# Designing a minibinder against a GFA family protein

The surface covered by this binder belongs to a GFA family protein from Paracoccus. At its centre is a largely nonpolar helix that runs out into a loop. An acidic patch lies beside that helix, and a separate loop presents a tryptophan. The binder, 66 residues long, meets this surface mainly through its first two helices.

Target sequence: MTALNGQCLCGAVRFSAVPKAGASVCHCAMCRKWTGGINIAVDLAEAPVFKDDARLGVYRSSEWAERLFCSECGSSLLYRTVDGAHHVASAGCFEDPSQFPLESEIFIDEKPSSYDLAGEHPRMTGPEFMAMVAPEQEAE

Starting binder: GLSSSEEREAFFEKMLLNYIKNYAKRKGMSPEERKEYAEKVAKLFAKKMKNLDVEEFLKKADEVFQ

Co-folded model of the target and the binder:
């Protein structure tokens, strides 16, 4: 995919990023508290390139990850692992999130029972998702 | 020293142990439910992580449930 421009609600944080594929919804408790709702996320091919980051906030949410937000308007923008291997953007940061079809739901075991998302796509518990993305065995 | 593959697997195991600890706590699992849960998780990962010793993982899981 080509590079796309993303920004927060107020425009104070702006970046360029290359999405890998469609969207996944993460239902884990941290993502729900961080966004206040349903976290629709898009994996990135590499670290985003910030065009304007004067209001970029960084919160170390665990030993493994940071969550990036706009310190002016509060928008939840990006997730990254501290080892630099994974970068994820909130789909709503991009101008047209319709270009990211919903392809999976992860941490379905933590989804509130009050709603369901429509569609036929994989739904994985936290352990199932972690098993899918776990490091592979050594190459032969 | 550790290869990047071995370092990633060790990192992943720590993440996994932390996840199951927090999940079991939030769900209020009984000791029996926690053991069952840890066994299910271990089975999921045994095929993916060559350095995962299931017996050792279950011992670590029991420790984090304490």
């Amino acid at each position: 995919m080509t590079a796309l421009n993303g920004q927060c609600l107020c425009g104070a944080v702006r970046f360029s990023a290359v999405p890998k594929a469609g969207a996944s919804v993460c239902h884990c408790a941290m993502c729900r508290k961080w966004t206040g709702g349903i976290n629709i996320a898009v994996d990135l091919a590499e670290a985003p390139v910030f065009k304007d980051d004067a209001r970029l906030g960084v919160y170390r949410s665990s030993e493994w990850a940071e969550r990036l937000f706009c310190s002016e308007c509060g928008s939840s923008l990006l997730y990254r692992t501290v080892d630099g291997a994974h970068h994820v953007a909130s789909a709503g940061c991009f101008e047209d999130p319709s270009q990211f079809p919903l392809e999976s739901e992860i941490f379905i075991d933590e989804k509130p029972s009050s709603y369901d998302l429509a569609g036929e796509h994989p739904r994985m518990t936290g352990p199932e998702f972690m098993a899918m993305v776990a490091p592979e065995q050594e190459a032969e | 020293g550790l290869s990047s593959s071995e370092e990633r697997e060790a990192f992943f195991e720590k993440m996994l142990l932390n996840y199951i600890k927090n999940y079991a706590k939030r769900k209020g699992m009984s000791p029996e439910e926690r053991k069952e849960y840890a066994e299910k998780v271990a089975k999921l990962f045994a095929k993916k992580m060559k350095n995962l010793d299931v017996e050792e993982f279950l011992k670590k899981a029991d420790e984090v449930f304490q």

All structures and binding outcomes here are computational estimates, and none has been measured. Each trial alters the current lead, meaning the best design so far, and is compared with it. Changes are always made to the binder.

## The target helix and the acidic patch

Trial 1 changes F to I at position 12, in the first helix, where the ring rests against target M130, V133, A134 and P135. Can this variant out-bind the starting design?

Prediction: No, it falls short. Isoleucine reaches only target A134 and P135, and binder M15, N18 and K50 also lose contacts. The smaller, branched side chain probably cannot span this nonpolar patch.

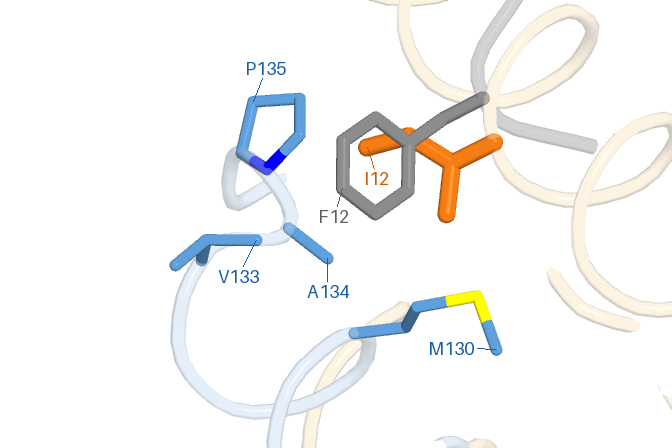
F to I at position 12 beside target M130, V133, A134 and P135, with the old side chain gray, the new one orange and target residues blue. Throughout, dashed lines are the polar contacts of just the one model drawn; the text goes by what most predictions agree on, which may be fewer bonds.

Trial 2 changes F to V at position 12, replacing the same ring on the same patch. Would this strengthen the binder's grip?

Prediction: No, it weakens the grip. Valine touches only target A134, and binder M15 again loses target M130. Both results suggest that being nonpolar is not enough here without the ring's reach.

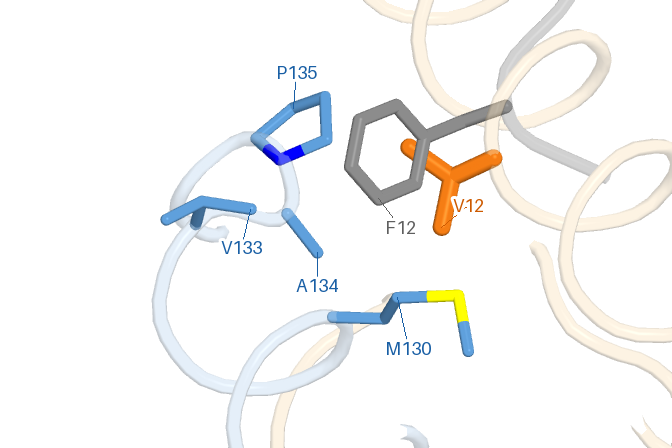
F to V at position 12, with target M130, V133, A134 and P135.

Trial 3 changes Y to H at position 23, further along the first helix, where tyrosine lies against target D109 and E110. Does the variant bind more tightly than the current lead?

Prediction: Yes, more tightly, and the change is carried forward. Histidine keeps both contacts and adds a hydrogen bond to target E110. Binder Y19 gives up its own bond to that residue, while binder K27 gains one to the backbone of target D109. A compact polar ring seems to suit the acidic patch.

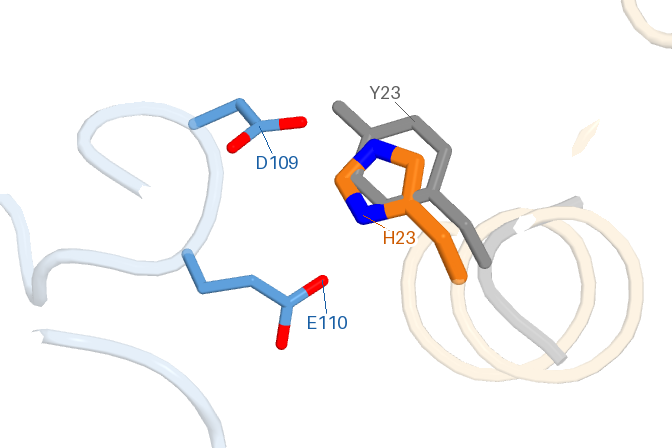
Y to H at position 23, with target D109 and E110.

## The central face and its rim

Trial 4 changes L to V at position 16, Y to M at position 19 and K to L at position 48. In the first helix, L16 touches target M130, while Y19 nestles among target F107, E110, G126, P127 and M130 and hydrogen-bonds to D109. In the second, K48 touches target A131 and forms a salt bridge with E136. Can the variant out-bind the current lead?

Prediction: No, it falls far short, and it cannot be placed reliably on the target. Losing the well-connected tyrosine is a plausible cause, but the three effects cannot be separated.

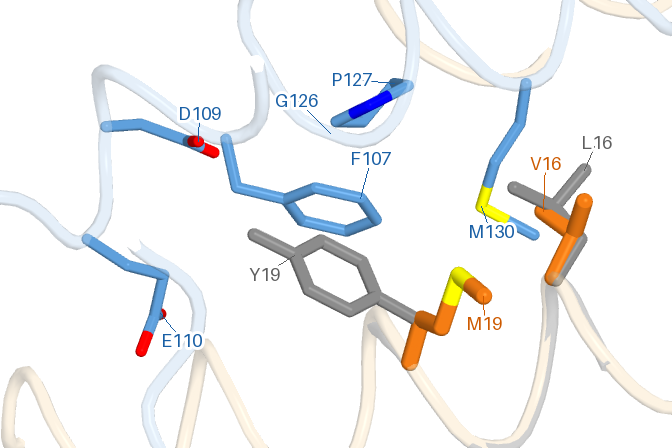
Y to M at position 19 and L to V at position 16, laid onto the earlier design's pose, with target F107, D109, E110, P127 and M130.

Trial 5 changes F to V at position 11 and F to D at position 45. Binder F11 leans on target W64, and F45, in the second helix, covers target P127, M130 and A131. Would the pair strengthen the grip?

Prediction: No, it weakens the grip greatly, leaving no dependable bound arrangement. Burying aspartate against a nonpolar surface is likely costly, though the valine may contribute too.

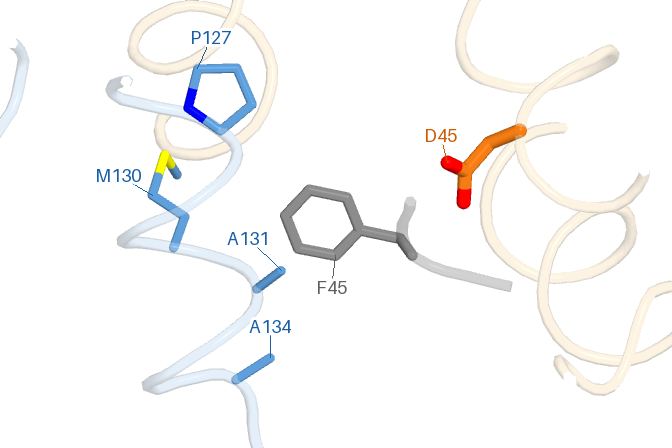
F to D at position 45, laid onto the earlier design's pose, with target P127, M130, A131 and A134.

Trial 6 changes R to H at position 8, early in the first helix, where arginine lies along target P135. Does this variant bind more tightly?

Prediction: No, less tightly. Histidine only grazes target P135, and binder E9 loses its contact with that proline. Arginine's length may be what lets it reach the loop.

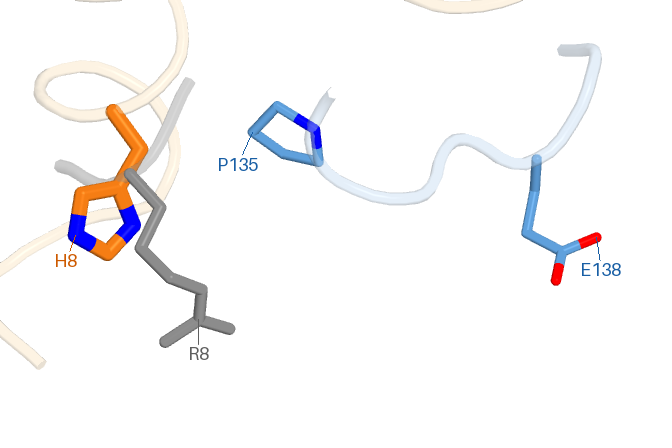
R to H at position 8, with target P135 and E138.

Trial 7 changes E to Q at position 9, which also touches target P135. Can the variant out-bind the current lead?

Prediction: No, it ties, so the lead stands. Glutamine hydrogen-bonds to target Q137 in place of the proline contact, and binder K14 comes away from target W64. Gains and losses may simply cancel.

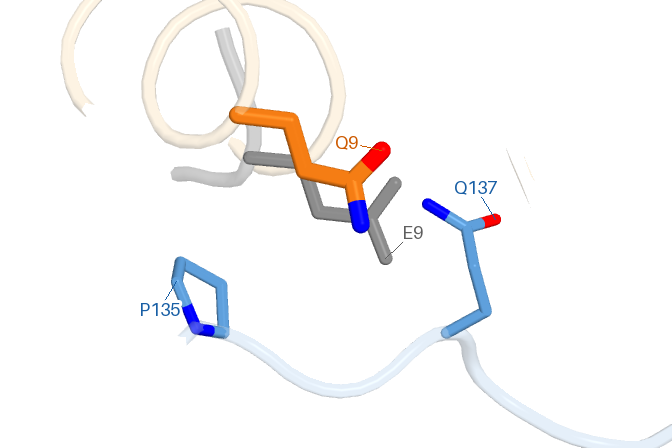
E to Q at position 9, with target P135 and Q137.

Trial 8 changes K to E at position 14, L to R at position 44 and F to R at position 45. Binder K14 forms a salt bridge with target E63 and touches W64. Binder L44 and F45 together cover target P127, E128, M130 and A131. Would these changes strengthen the grip?

Prediction: No, they weaken it greatly, and no trustworthy complex emerges. The glutamate could repel target E63, and the arginines bring charge to a mostly nonpolar face. Any of them could be responsible.

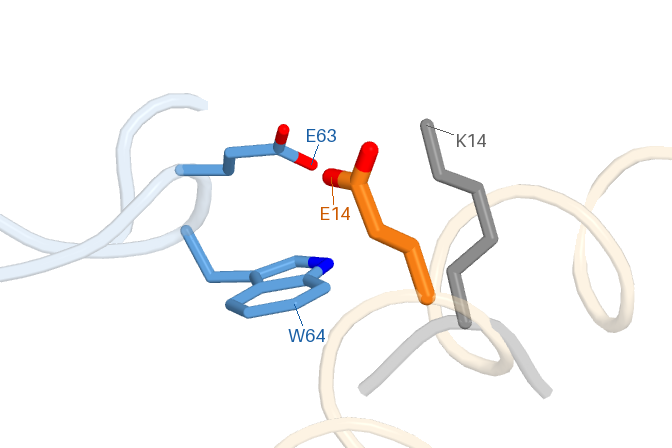
K to E at position 14, laid onto the earlier design's pose, with target E63 and W64.

## The binder's loop and the middle of its first helix

Trial 9 changes M to L at position 49 and L to F at position 52, both in the loop after the second helix. M49 just brushes target A134 and P135, and L52 makes no lasting contact. Does the variant bind more tightly?

Prediction: Yes, more tightly, and both changes join the current lead. L49 settles against target A134 and E136, while F52 has no consistent partner on the target. Binder R8, F12 and K14 give up some packing. Leucine may fit better, or phenylalanine may steady the binder itself, but neither is tested alone.

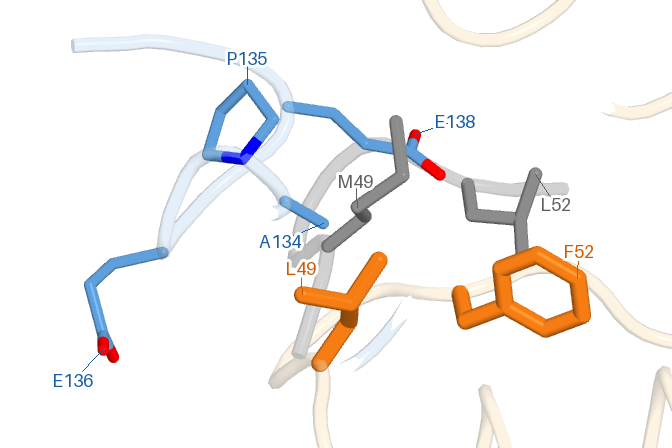
M to L at position 49 and L to F at position 52, with target A134, P135, E136 and E138.

Trial 10 changes L to F at position 16, where leucine meets target M130. Can this variant out-bind the current lead?

Prediction: No, it falls far short. The ring still touches target M130, and binder Y37 gains contact with target P127, but binder Y19 switches its hydrogen bond from target D109 to E110. The extra bulk may disturb the tyrosine, although the contacts do not fully explain so large a loss.

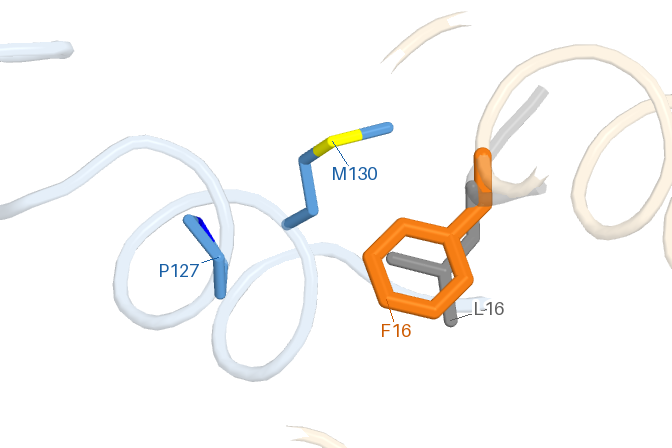
L to F at position 16, with target P127 and M130.

Trial 11 changes N to Q at position 18, a first-helix residue with no persistent target contact in the current lead. Would this strengthen the grip?

Prediction: No, binding stays roughly where it was, and the change is set aside. Glutamine finds no steady partner either, which probably explains the tie.

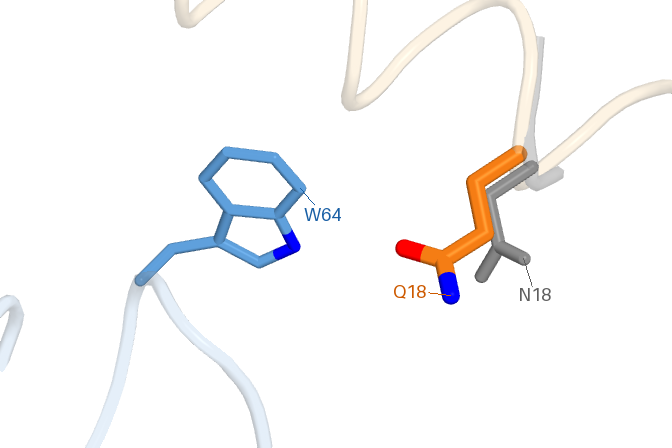
N to Q at position 18, with target W64.

Trial 12 changes S to L at position 5, Y to F at position 19 and F to M at position 52. Only Y19 engages the target steadily, through its ring and its hydrogen bond to target D109. Does the variant bind more tightly?

Prediction: No, far less tightly. F19 keeps the ring contacts but lacks the hydroxyl for that bond. L5, near the start of the first helix, reaches target Q137, and M52 makes no lasting contact. The missing hydroxyl is the likeliest cause, though it is not isolated here.

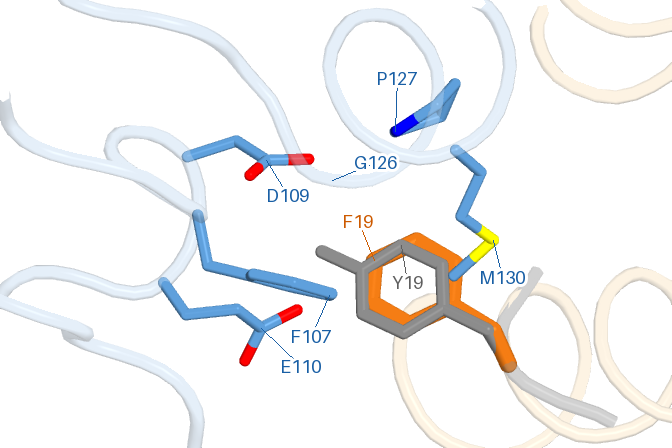
Y to F at position 19, with target F107, D109, E110, G126, P127 and M130.

## Across both binder helices

Trial 13 changes E to Q at position 9, H to K at position 23 and F to W at position 45. E9 skims target P135 and Q137, H23 touches target D109 and hydrogen-bonds to E110, and F45 covers target P127, M130 and A131. Can the variant out-bind the current lead?

Prediction: No, it falls short. K23 forms salt bridges with target D109 and E110, and W45 hydrogen-bonds to the backbone of target P127 while touching M130, A131 and A134. However, the binder shifts, gaining some contacts while its F12 loses target P135 and its K27 loses target D109. That rearrangement may cost more than the new bonds repay.

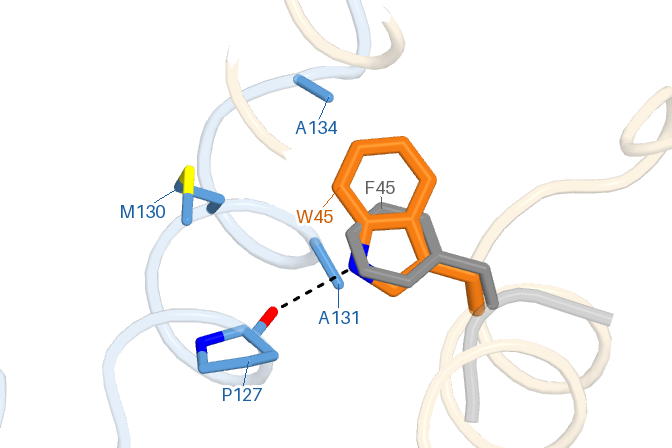
F to W at position 45, with target P127, M130, A131 and A134.

Trial 14 changes F to K at position 11, whose ring now rests on target E63. Would this strengthen the grip?

Prediction: No, binding stays about the same, and the lead is unchanged. Lysine makes only glancing contact with target W64 and no salt bridge with E63. An aromatic ring appears dispensable here.

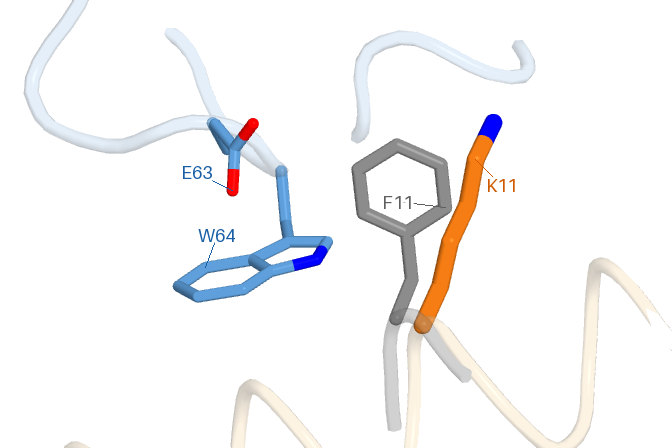
F to K at position 11, with target E63 and W64.

Trial 15 changes Y to K at position 19, where tyrosine links the target helix with target F107, D109 and E110. Does this variant bind more tightly?

Prediction: No, far less tightly. Lysine retains only target F107 and M130, and binder H23 and K27 also lose their hydrogen bonds to the acidic patch. This single change shows the tyrosine's importance in the model. A complementary charge apparently cannot replace its ring and hydroxyl.

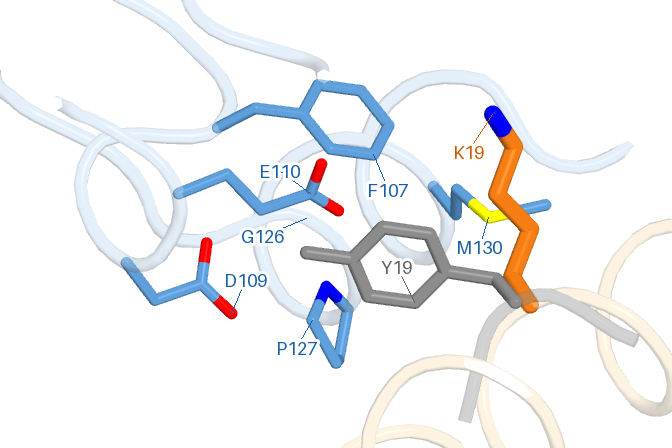
Y to K at position 19, with target F107, D109, E110, G126, P127 and M130.

Trial 16 changes L to K at position 49, the loop residue lying against target A134 and E136. Can the variant out-bind the current lead?

Prediction: No, it ties, and leucine stays. Lysine scarcely reaches target E136, which suggests that close packing at this position is not essential.

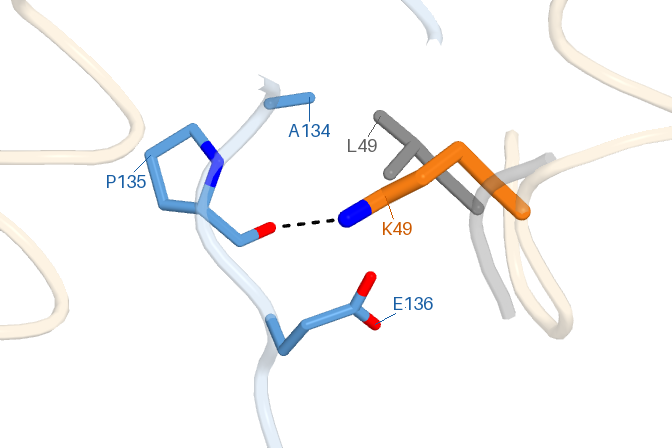
L to K at position 49, with target A134, P135 and E136.

Trial 17 changes E to Q at position 9, F to M at position 11 and F to W at position 45. E9 lightly touches target P135 and Q137, F11 meets target E63, and F45 sits over target P127, M130 and A131. Would this combination strengthen the grip?

Prediction: Yes, it strengthens binding, and all three changes are carried forward. W45 hydrogen-bonds to the backbone of target P127 while covering M130 and A131. M11 rests on target W64, and Q9 grazes target P135. Binder F12 and L16 gain target V133 and P127 respectively, though binder K27 loses its hydrogen bond.

Tryptophan may help by combining a nonpolar face with a hydrogen-bond donor. Trial 13 also contains Q9 and W45, however, so the difference lies in keeping H23, adding M11, or both.

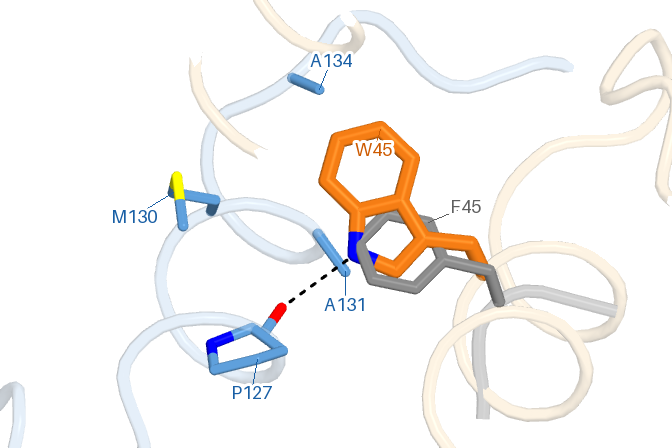
F to W at position 45, with target P127, M130, A131 and A134.

Trial 18 changes M to K at position 15, L to E at position 16 and K to E at position 48. These residues touch target W64, P127 and A131 respectively. Does the variant bind more tightly?

Prediction: No, far less tightly. K15 and E48 keep the same partners, but E16 leaves target P127 and only brushes M130, and binder F12 loses target V133. A charge in the nonpolar centre is a likely burden, although the other changes may add to it.

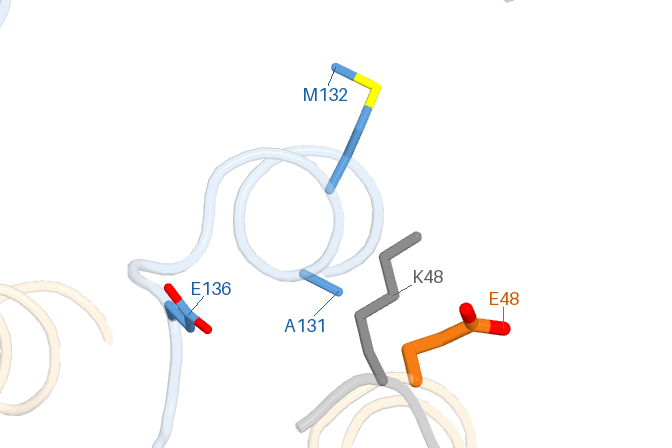
K to E at position 48, with target A131, M132 and E136.

Trial 19 changes M to V at position 11, F to M at position 12 and Y to L at position 37. M11 touches target W64, F12 covers target V133 and A134, and Y37, in the second helix, skims target D109 and P127. Can the variant out-bind the current lead?

Prediction: No, it falls far short. V11 keeps target W64, M12 touches only target M130, and L37 has no steady contact. Harm from losing the ring at position 12 would fit trials 1 and 2, but its share here is uncertain.

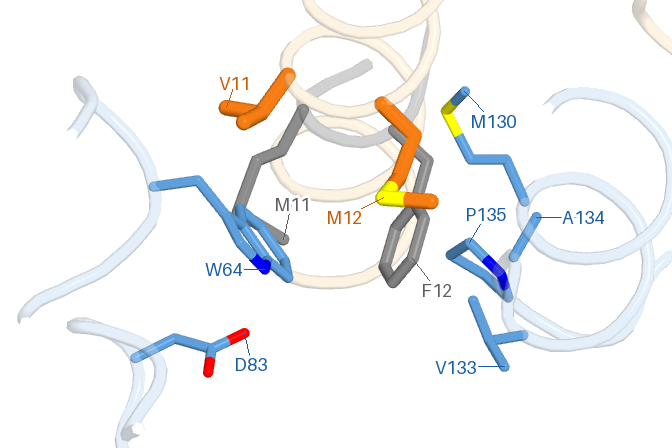
F to M at position 12 and M to V at position 11, with target W64, M130, V133, A134 and P135.

## The whole interface

The best design comes from trial 17 and is predicted to bind far better than the start. It carries Y to H at position 23, M to L at position 49, L to F at position 52, E to Q at position 9, F to M at position 11 and F to W at position 45.

Final binder: GLSSSEERQAMFEKMLLNYIKNHAKRKGMSPEERKEYAEKVAKLWAKKLKNFDVEEFLKKADEVFQ

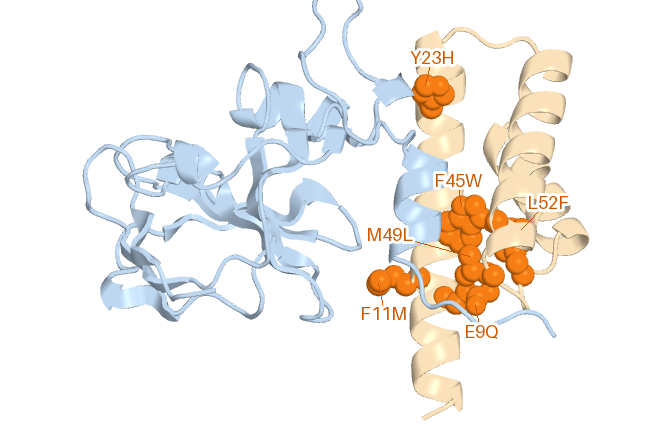
The whole final complex, with the target pale blue, the binder pale orange and side chains that differ from the start as orange spheres.

The predictions favor a closely fitted nonpolar face over the target helix. On the binder, that means phenylalanine at position 12, a moderately sized leucine at 16 and a large aromatic residue at 45, supported by V41 and L44. Tryptophan at 45 can also bond to the target backbone.

At the acidic patch, the predictions favor well-placed hydrogen bonds over added positive charge. Binder Y19 supplies both a ring for packing and a hydroxyl for target D109, while binder H23 bonds to target E110 alongside a salt bridge from binder R26.

The rim is more forgiving, with binder positions 9, 11, 18 and 49 each tolerating a substitution, although position 8 prefers arginine to histidine. The predictions argue against shrinking position 12, enlarging 16 or replacing Y19. They also discourage charge at positions 16 and 45, though that evidence comes only from combined changes.